# Editing a nanobody against TsaB

The target was TsaB from Bacillota, the dimerization subunit of the tRNA threonylcarbamoyltransferase complex.

Target sequence: MLSLCMDSAYKNLIIGLYDENGLIDGIAFEAFKKQSETIFVELERLLKKNDLDYKDFDQIVITKGPGSYTGIRIAMTIAKVLSTQMGQTLKTISTMQLYAGKEEKANVILDARSSRVYAAYLENGKLIEGPKIITLDQGESFLKAHPAPVFGDAYLIGQQGQSSDYLKNFGDLLLDAQRVENKHTLTPEYLKSSEAYKA

Starting nanobody (VHH): QVQLQESGGGLVQAGGSLRLSCAASGNIFNIAFMGWYRQAPGKEREFVAGILNILTFYADSVKGRFTISRDNAKNTVYLQMNSLKPEDTAVYYCAAQEDGGDYLYWGQGTQVTVSS

Modelled complex:
């Protein structure tokens, strides 16, 4: 089982290549607003370095959101093209799952612009509450309802956060990823009106 | 409303070469993927080659013989077909897919015939 995993939904560009033994190779670095410039070059480089072709992958896993609408679409377009043209199984996870990984209990806070955040509470990689949009001043009550470490941009709600190991997390989540049965209906996860994604 | 116009088809001897072109026009701002499919008589349409930004994709039957390229200034994709075989005989269709979307737009097709 060979898996190609991609996240371009938020501030980072994450690409991981996995087999049944775990991570083969990957990248994870901040490429905010430059994911479209970077993702194609990094994909080509990683596959060439590891002597792989796109047809070698059995499945493709991407984050579906929340995040930047434009950013989510970058990885999603690649995944739809590959799965449609070469027959790979297409699967998704939430961006919040990627940031939490398989932590027993986790909160994830991501910037939703306009003094708002995406917030979620997860247990062992499963979404228990959210993802949803809350205002910055609602952050304290969200965390009080869900005592757990905070991942992502915790500073936005005045908290000390923990770092995510994106490549490890993506690998740990492969069995939890949701298969996309109808690729025509796959769209970025929509949490509010289109105006929420313009900023 | 995207229009695709193929050209460059024709008759060629086995071992020869052809270059197909597909020009895209109309509401093309959201086109991300362009590619080539082919359909031989009595067979289903099959993928041949595609291009998405700098990424290129090939069916196993044509890898090493065919090369896809794109001229973004002209909104045109090319298929260079070398070492042609009789089994490459087909109608070749250009296809385009929107960024984030499901729609494949199709050209009218161009006949390629490879004689032995």
């Amino acid at each position: 089982m060979l898996s190609l995993c991609m996240d371009s939904a938020y501030k980072n560009l994450i690409i991981g290549l996995y087999d049944e033994n775990g991570l083969i190779d990957g990248i994870a670095f901040e490429a905010f607003k430059k994911q479209s410039e970077t993702i194609f070059v990094e994909l080509e480089r990683l596959l060439k370095k590891n002597d792989l072709d796109y047809k070698d992958f059995d499945q493709i896993v991407i984050t579906k959101g929340p995040g930047s609408y434009t950013g989510i679409r970058i990885a999603m377009t690649i995944a739809k093209v590959l799965s449609t043209q070469m027959g790979q199984t297409l699967k998704t996870i939430s961006t919040m799952q990627l940031y939490a990984g398989k932590e027993e209990k986790a909160n994830v806070i991501l910037d939703a612009r306009s003094s708002r955040v995406y917030a979620a509470y997860l247990e062992n990689g499963k979404l228990i509450e959210g993802p949803k949009i809350i205002t910055l001043d609602q952050g304290e009550s969200f965390l009080k309802a869900h005592p757990a470490p905070v991942f992502g941009d915790a500073y936005l709600i005045g908290q000390q956060g923990q770092s995510s190991d994106y490549l490890k997390n993506f690998g740990d989540l492969l069995l939890d990823a949701q298969r996309v049965e109808n690729k025509h209906t796959l769209t970025p996860e929509y949490l509010k009106s289109s105006e929420a994604y313009k900023a | 409303q995207v229009q695709l116009q193929e050209s460059g088809g024709g008759l060629v001897q086995a071992g020869g070469s052809l270059r197909l072109s597909c020009a895209a026009s109309g509401n093309i701002f959201n086109i991300a993927f362009m590619g080539w499919y082919r359909q031989a008589p009595g067979k289903e349409r099959e993928f041949v080659a595609g291009i998405l930004n700098i990424l290129t994709f090939y069916a196993d039957s044509v890898k090493g013989r065919f090369t896809i390229s794109r001229d973004n200034a002209k909104n045109t994709v090319y298929l260079q077909m070398n070492s042609l075989k009789p089994e490459d005989t087909a109608v070749y269709y250009c296809a385009a897919q929107e960024d984030g979307g499901d729609y494949l737009y199709w050209g009218q097709g161009t006949q390629v015939t490879v004689s032995s």

The site was mostly helical. The target's Phe40, Val41, Tyr54, Ile78, Val81, Leu82 and Met86 offered a hydrophobic surface, met largely by the nanobody's CDR2. CDR3 faced a more polar area around the target's Arg73, Thr77, Lys80 and His184, while CDR1 and the framework met target Gln85. The framework also formed salt bridges to the target's Asp53 and Lys55.

All structures and binding effects here were computed from models, and none was measured. Each mutant was compared with its parent, the best design up to that point. Residues are numbered sequentially along each chain, without an antibody numbering scheme.

## 1. Position 54 in CDR2

Leucine in place of the binder's Ile54 was predicted to be severely damaging. The isoleucine had rested against the target's Phe40, Val41 and Glu44, but the mutant could not be placed reliably on the target. The two side chains share size and hydrophobicity, yet isoleucine branches nearer the backbone, so the position may depend on that shape. The parent was retained.

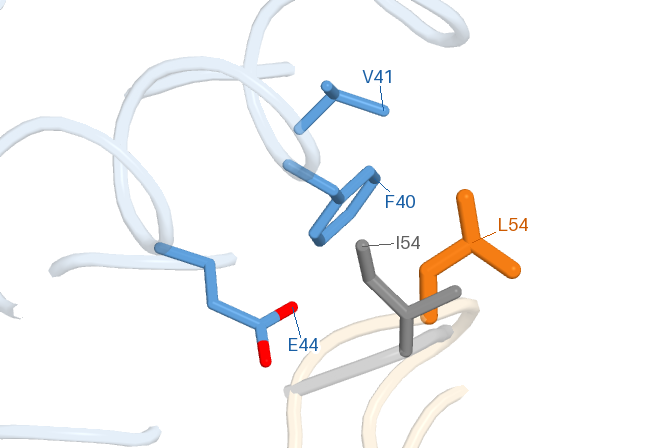
Leucine in place of Ile54 near target Phe40, Val41 and Glu44, with the old side chain gray, the new one orange and target residues blue. Dashes in these pictures mark polar contacts in a single prediction; the discussion ignores those that don't recur across predictions.

## 2. Positions 54 and 55 in CDR2

With leucine in place of Ile54 and phenylalanine in place of Leu55, computed binding fell steeply. In the parent, this pair had covered the target's Phe40, Val41, Glu44 and Tyr54. The mutant had no dependable binding geometry. Because the edit at 54 had done the same alone, nothing could be concluded about phenylalanine at 55. Neither edit was kept.

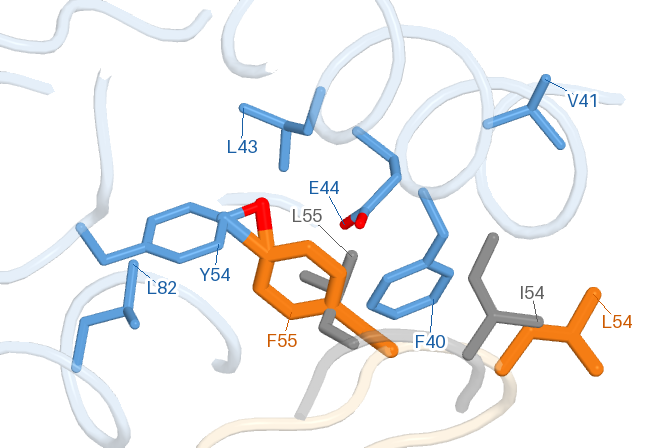
Leucine in place of Ile54 and phenylalanine in place of Leu55, near target Phe40, Val41, Leu43, Glu44, Tyr54 and Leu82.

## 3. Position 57 in CDR2

Leucine in place of the binder's Phe57 was predicted to be tolerated, leaving binding about level. Both side chains lay against the target's Tyr54, Leu82 and Met86. This hydrophobic patch apparently did not require an aromatic ring. With no advantage to the edit, the parent stayed.

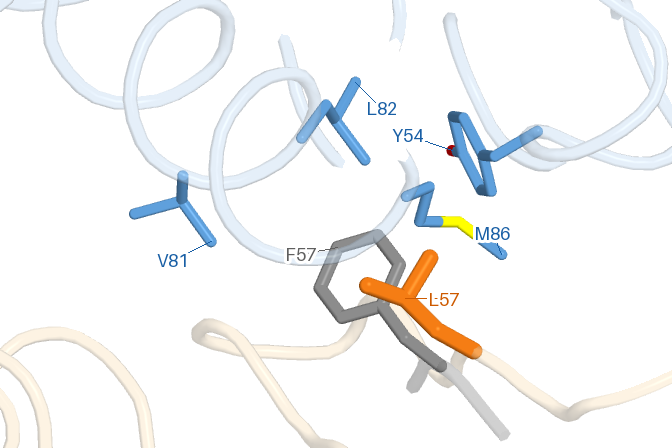
Leucine in place of Phe57, beside target Tyr54, Val81, Leu82 and Met86.

## 4. Positions 57 and 102

Combining leucine in place of Phe57 with serine in place of Asp102 gave a predicted gain. Leu57 again kept the phenylalanine's partners. In CDR3, the binder's Asp102 had formed a salt bridge with target Lys80 and touched target His184, and serine kept only the histidine contact.

Since the leucine alone had been neutral, the serine was the likely source of the gain. A charged group pays to shed water at an interface, and this salt bridge may not have repaid the cost. The mutant became the parent, carrying both edits.

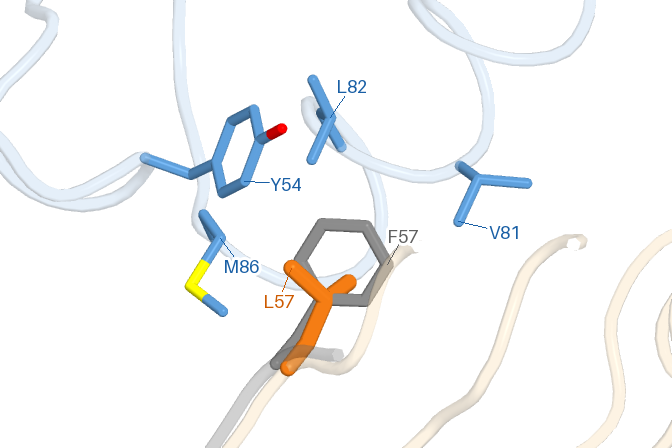
Leucine in place of Phe57, one of this mutant's edits, with target Tyr54, Val81, Leu82 and Met86.

## 5. Position 55 in CDR2

Isoleucine in place of the binder's Leu55 was expected to enhance affinity. Old and new side chains alike touched the target's Phe40, Glu44 and Tyr54, so the contacts alone did not explain the difference. Branching next to the backbone may have improved the fit or steadied the loop. Ile55 was carried forward.

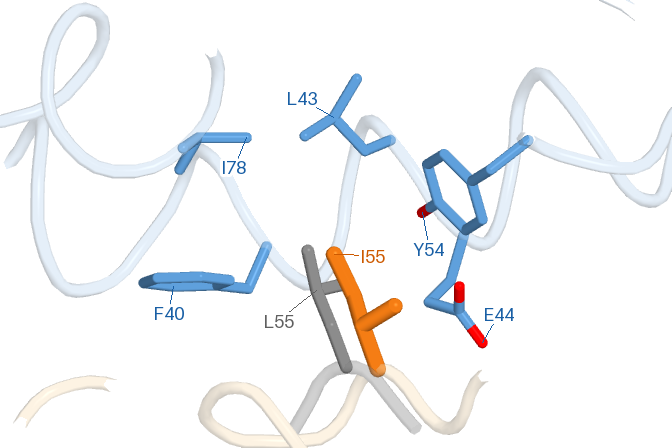
Isoleucine in place of Leu55, among target Phe40, Leu43, Glu44, Tyr54 and Ile78.

## 6. Position 52 in CDR2

Computed binding went down with isoleucine in place of the binder's Leu52. Leucine had reached the target's Phe40, Ile78 and Val81, whereas isoleucine no longer met Ile78. Leucine carries its bulk farther from the backbone, which probably let it fill this hydrophobic spot more completely. The parent kept Leu52.

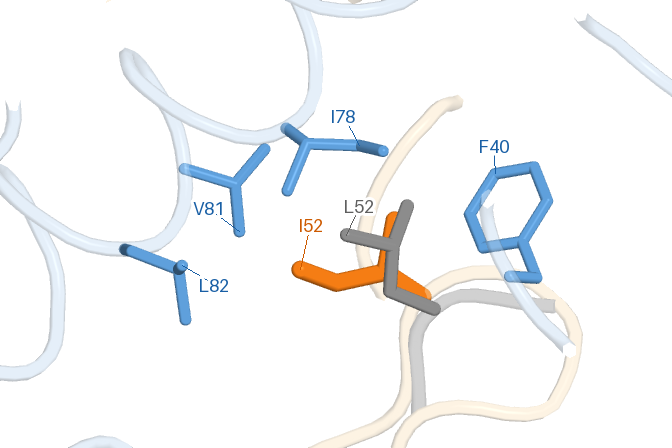
Isoleucine in place of Leu52, near target Phe40, Ile78, Val81 and Leu82.

## 7. Position 52 in CDR2

Serine in place of Leu52 brought a large predicted loss. The leucine had nestled among the target's Phe40, Ile78 and Val81, and without it the modelled placement of the nanobody became uncertain. A small polar side chain would leave those nonpolar groups poorly covered. As with isoleucine, the likely problem was incomplete filling, and the edit was dropped.

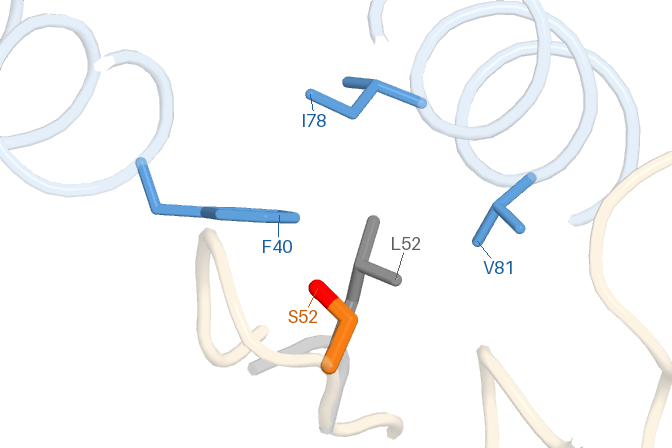
Serine in place of Leu52, with the mutant overlaid on the parent's pose beside target Phe40, Ile78 and Val81.

## 8. Position 32 in CDR1

Threonine in place of the binder's Ala32 was predicted to be harmful. Each residue only grazed target Thr77, so the contacts offered no clear cause. The larger, branched side chain may have sat less comfortably within the nanobody itself. Ala32 stayed.

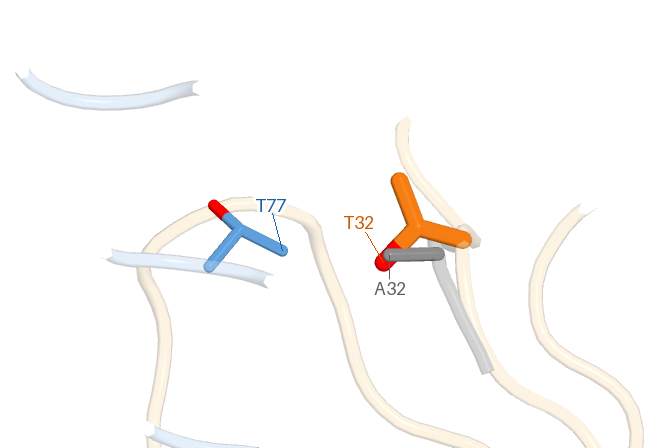
Threonine in place of Ala32, near target Thr77.

## 9. Positions 101 and 104 in CDR3

Serine in place of Gly101, together with glutamine in place of Leu104, was predicted to be advantageous. Binder position 101 just brushed target Lys80 before and after. Leu104 had made only a glancing contact with target Gln85, while Gln104 settled against target Thr84. The binder's Asp99 also gained a close contact with target Thr77.

Glutamine plausibly suited this polar edge, and replacing glycine may have stiffened the loop. Neither edit was tested alone, so the credit could not be divided. Both entered the new parent.

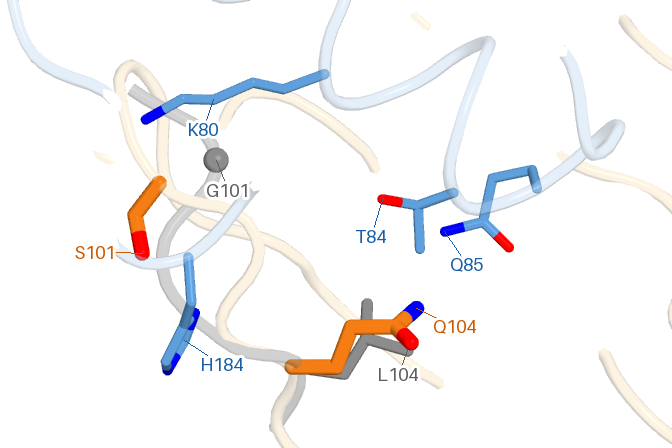
Serine in place of Gly101 and glutamine in place of Leu104, with target Lys80, Thr84, Gln85 and His184.

## 10. Position 99 in CDR3

Computed binding went up with glutamate in place of the binder's Asp99. The aspartate had formed a salt bridge with target Arg73 and leaned on target Thr77. Glutamate gave up both and hydrogen-bonded to Arg73 through its backbone.

Elsewhere, binder Tyr37 gained a close contact with target Gln85, as did binder Ser102 with target Lys80. The benefit may therefore have come from a small resettling of the interface. Glu99 was kept.

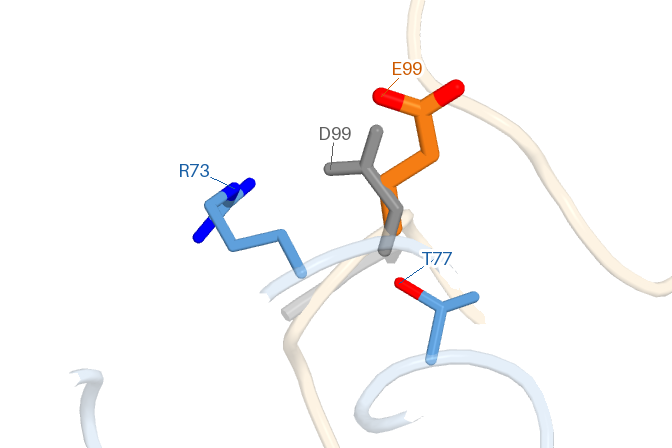
Glutamate in place of Asp99, beside target Arg73 and Thr77.

## 11. Positions 53 and 97

Serine in place of Asn53 plus asparagine in place of Gln97 was expected to reduce affinity sharply. In CDR2, position 53 touched target Phe40 either way. In CDR3, Gln97 had lain against the target's Val81 and Thr84 and hydrogen-bonded to its Gln85 and its Lys80 backbone. Asn97 made no lasting contact. The binder's Leu57, Tyr103 and Gln104 also lost touch with target Met86, His184 and Thr84, respectively.

Asparagine, one carbon shorter than glutamine, may simply have failed to reach, although a contribution from Ser53 could not be excluded. Both edits were discarded.

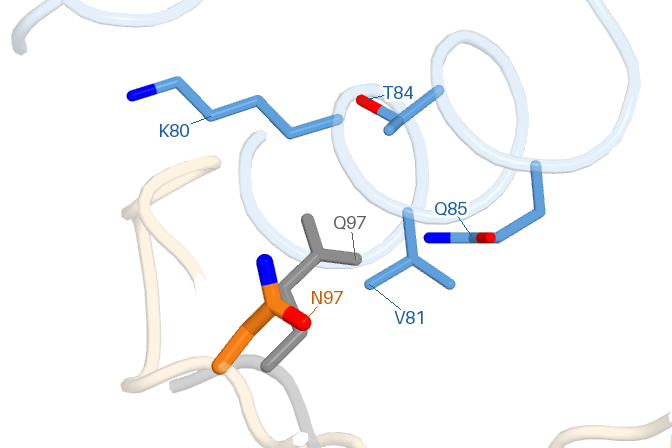
Asparagine in place of Gln97, facing target Lys80, Val81, Thr84 and Gln85.

## 12. Position 29 in CDR1

Serine in place of the binder's Phe29 was predicted to be helpful. Neither residue held a persistent contact with the target, so the interface did not account for the result. An indirect effect on the shape of CDR1 was one possibility. This mutant became the parent.

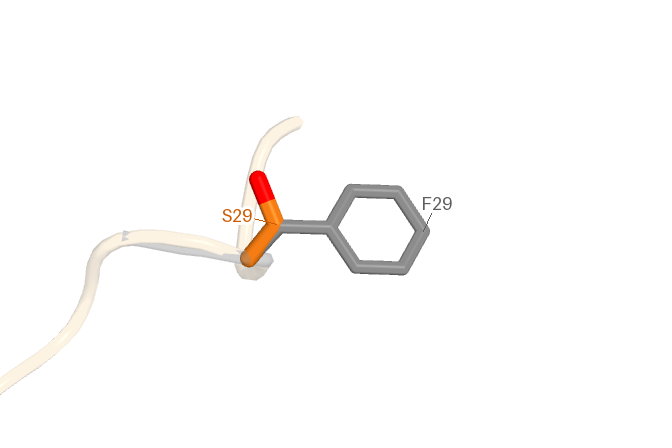
Serine in place of Phe29, with no target residue close enough to be drawn.

## 13. Positions 55 and 102

Leucine in place of Ile55 and aspartate in place of Ser102, both starting residues, together produced a large predicted loss. Binder position 55 kept its partners. Ser102 had by then been touching the target's Lys80 and Lys183 and hydrogen-bonding to both the side chain and backbone of its His184. Aspartate stayed near Lys183 and His184, but lost the Lys80 contact and the backbone bond, and formed no salt bridge.

Binder Glu99 picked up target Thr77, but binder Gln97 lost its bond to the target's Lys80 backbone and binder Tyr103 left target His184. These changes suggested that a small neutral hydroxyl fitted better than a carboxylate, though the two edits were confounded here. The parent was unchanged.

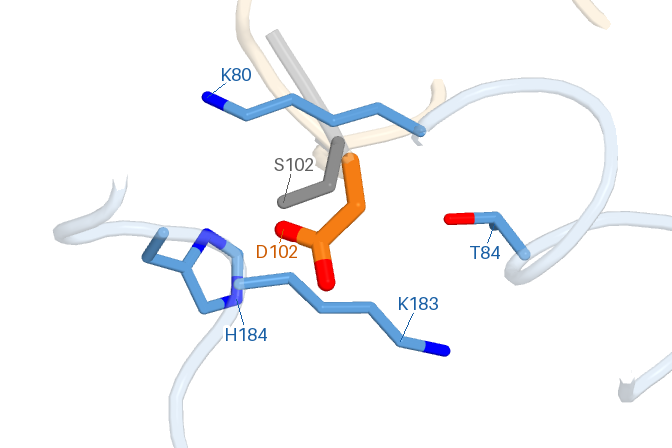
Aspartate in place of Ser102, with target Lys80, Thr84, Lys183 and His184.

## 14. Positions 57 and 97

Phenylalanine in place of Leu57, paired with methionine in place of Gln97, was predicted to be harmless but no better. Phe57 met the same hydrophobic patch as leucine. Met97 preserved glutamine's contacts with the target's Val81 and Thr84 but none of its hydrogen bonds, and binder Phe47 lost contact with target Met86.

Assuming the exchange at 57 was still neutral, reach seemed to matter more at 97 than hydrogen bonding, since methionine is long and asparagine short. Neither edit was adopted.

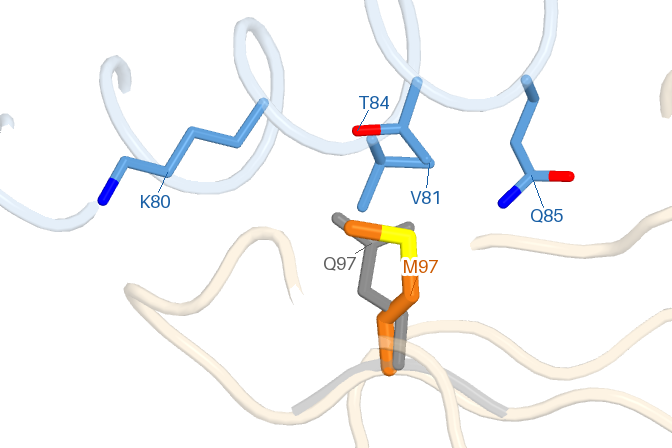
Methionine in place of Gln97, facing target Lys80, Val81, Thr84 and Gln85.

## 15. Position 55 in CDR2

On its own, leucine in place of the binder's Ile55 was predicted to be damaging. It still touched the target's Phe40, Glu44 and Tyr54, but the neighboring binder Ile54 lost its contact with Glu44. Isoleucine at 55 may thus have helped position the loop. The loss was smaller than in mutant 13, implying that Asp102 had added harm there. Ile55 remained.

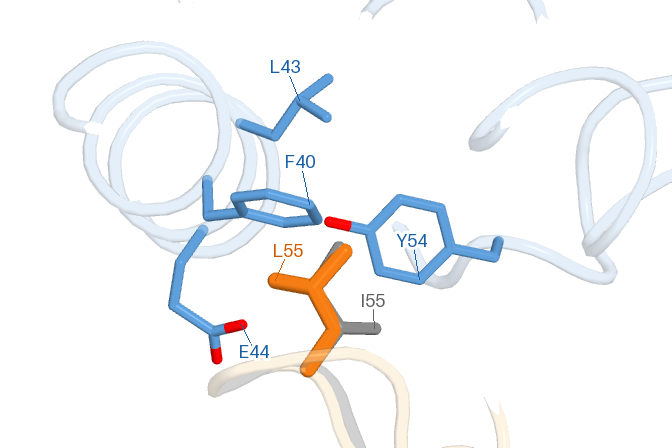
Leucine in place of Ile55, near target Phe40, Leu43, Glu44 and Tyr54.

## 16. Position 57 in CDR2

Computed binding dropped heavily with threonine in place of the binder's Leu57. Leucine had spanned the target's Tyr54, Leu82 and Met86, while threonine reached only Met86. Binder Lys63 also came close to the like-charged target Lys55, and binder Gln97 lost its bond to the target's Lys80 backbone. Threonine was probably too short and polar for a patch that had accepted both leucine and phenylalanine. The edit was not kept.

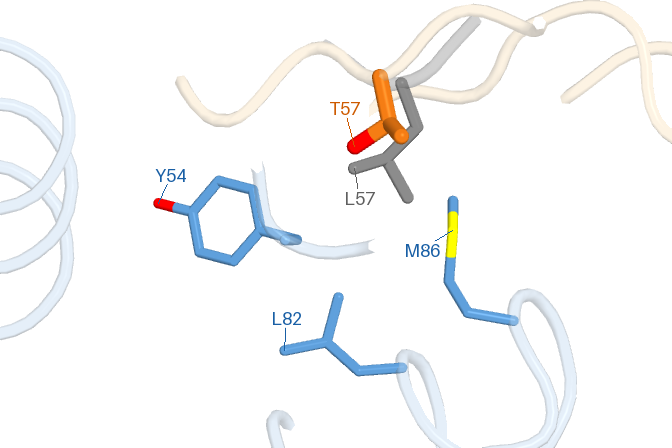
Threonine in place of Leu57, beside target Tyr54, Leu82 and Met86.

## The best design

Mutant 12 was the best overall, with a confidently modelled interface and far better predicted binding than the starting nanobody. It carried the edits to Ser29, Ile55, Leu57, Glu99, Ser101, Ser102 and Gln104.

Final sequence: QVQLQESGGGLVQAGGSLRLSCAASGNISNIAFMGWYRQAPGKEREFVAGILNIITLYADSVKGRFTISRDNAKNTVYLQMNSLKPEDTAVYYCAAQEEGSSYQYWGQGTQVTVSS

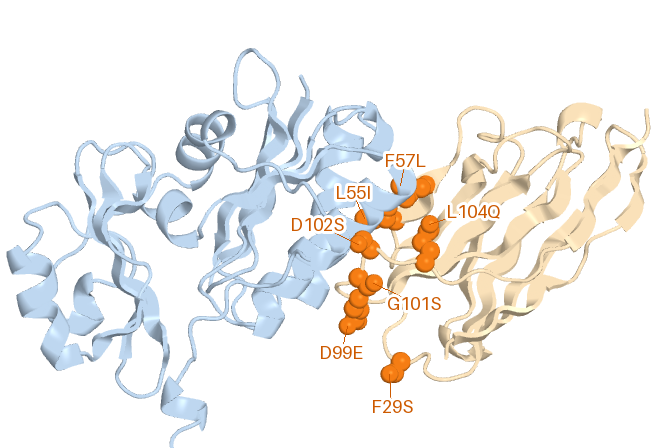
The whole final complex, with the target pale blue, the binder pale orange and side chains that differ from the start as orange spheres.

## What this target wants from a binder

The predictions favored a closely fitted hydrophobic CDR2 over the target's Phe40, Tyr54, Ile78, Val81 and Leu82. That meant leucine at binder position 52, isoleucine at 54 and 55, and leucine or phenylalanine at 57.

In CDR3, they favored a long side chain at 97, glutamine or apparently methionine, reaching the target's Val81 and Thr84. They also preferred serine at 102 beside target His184, glutamate at 99, and Ser101 with Gln104 as a pair. In CDR1, Ser29 and Ala32 were favored for unclear reasons. The binder's Phe33, Tyr37, Phe47, Asp60, Lys63, Gly100 and Tyr103 also contacted the target but were never varied.

The models argued against small polar residues at 52 or 57, against swapping the preferred leucine and isoleucines at 52, 54 and 55 for their isomers, and probably against shortening 97. They also gave no reason to protect every salt bridge, since predicted binding improved in the mutants that gave up those to the target's Lys80 and Arg73.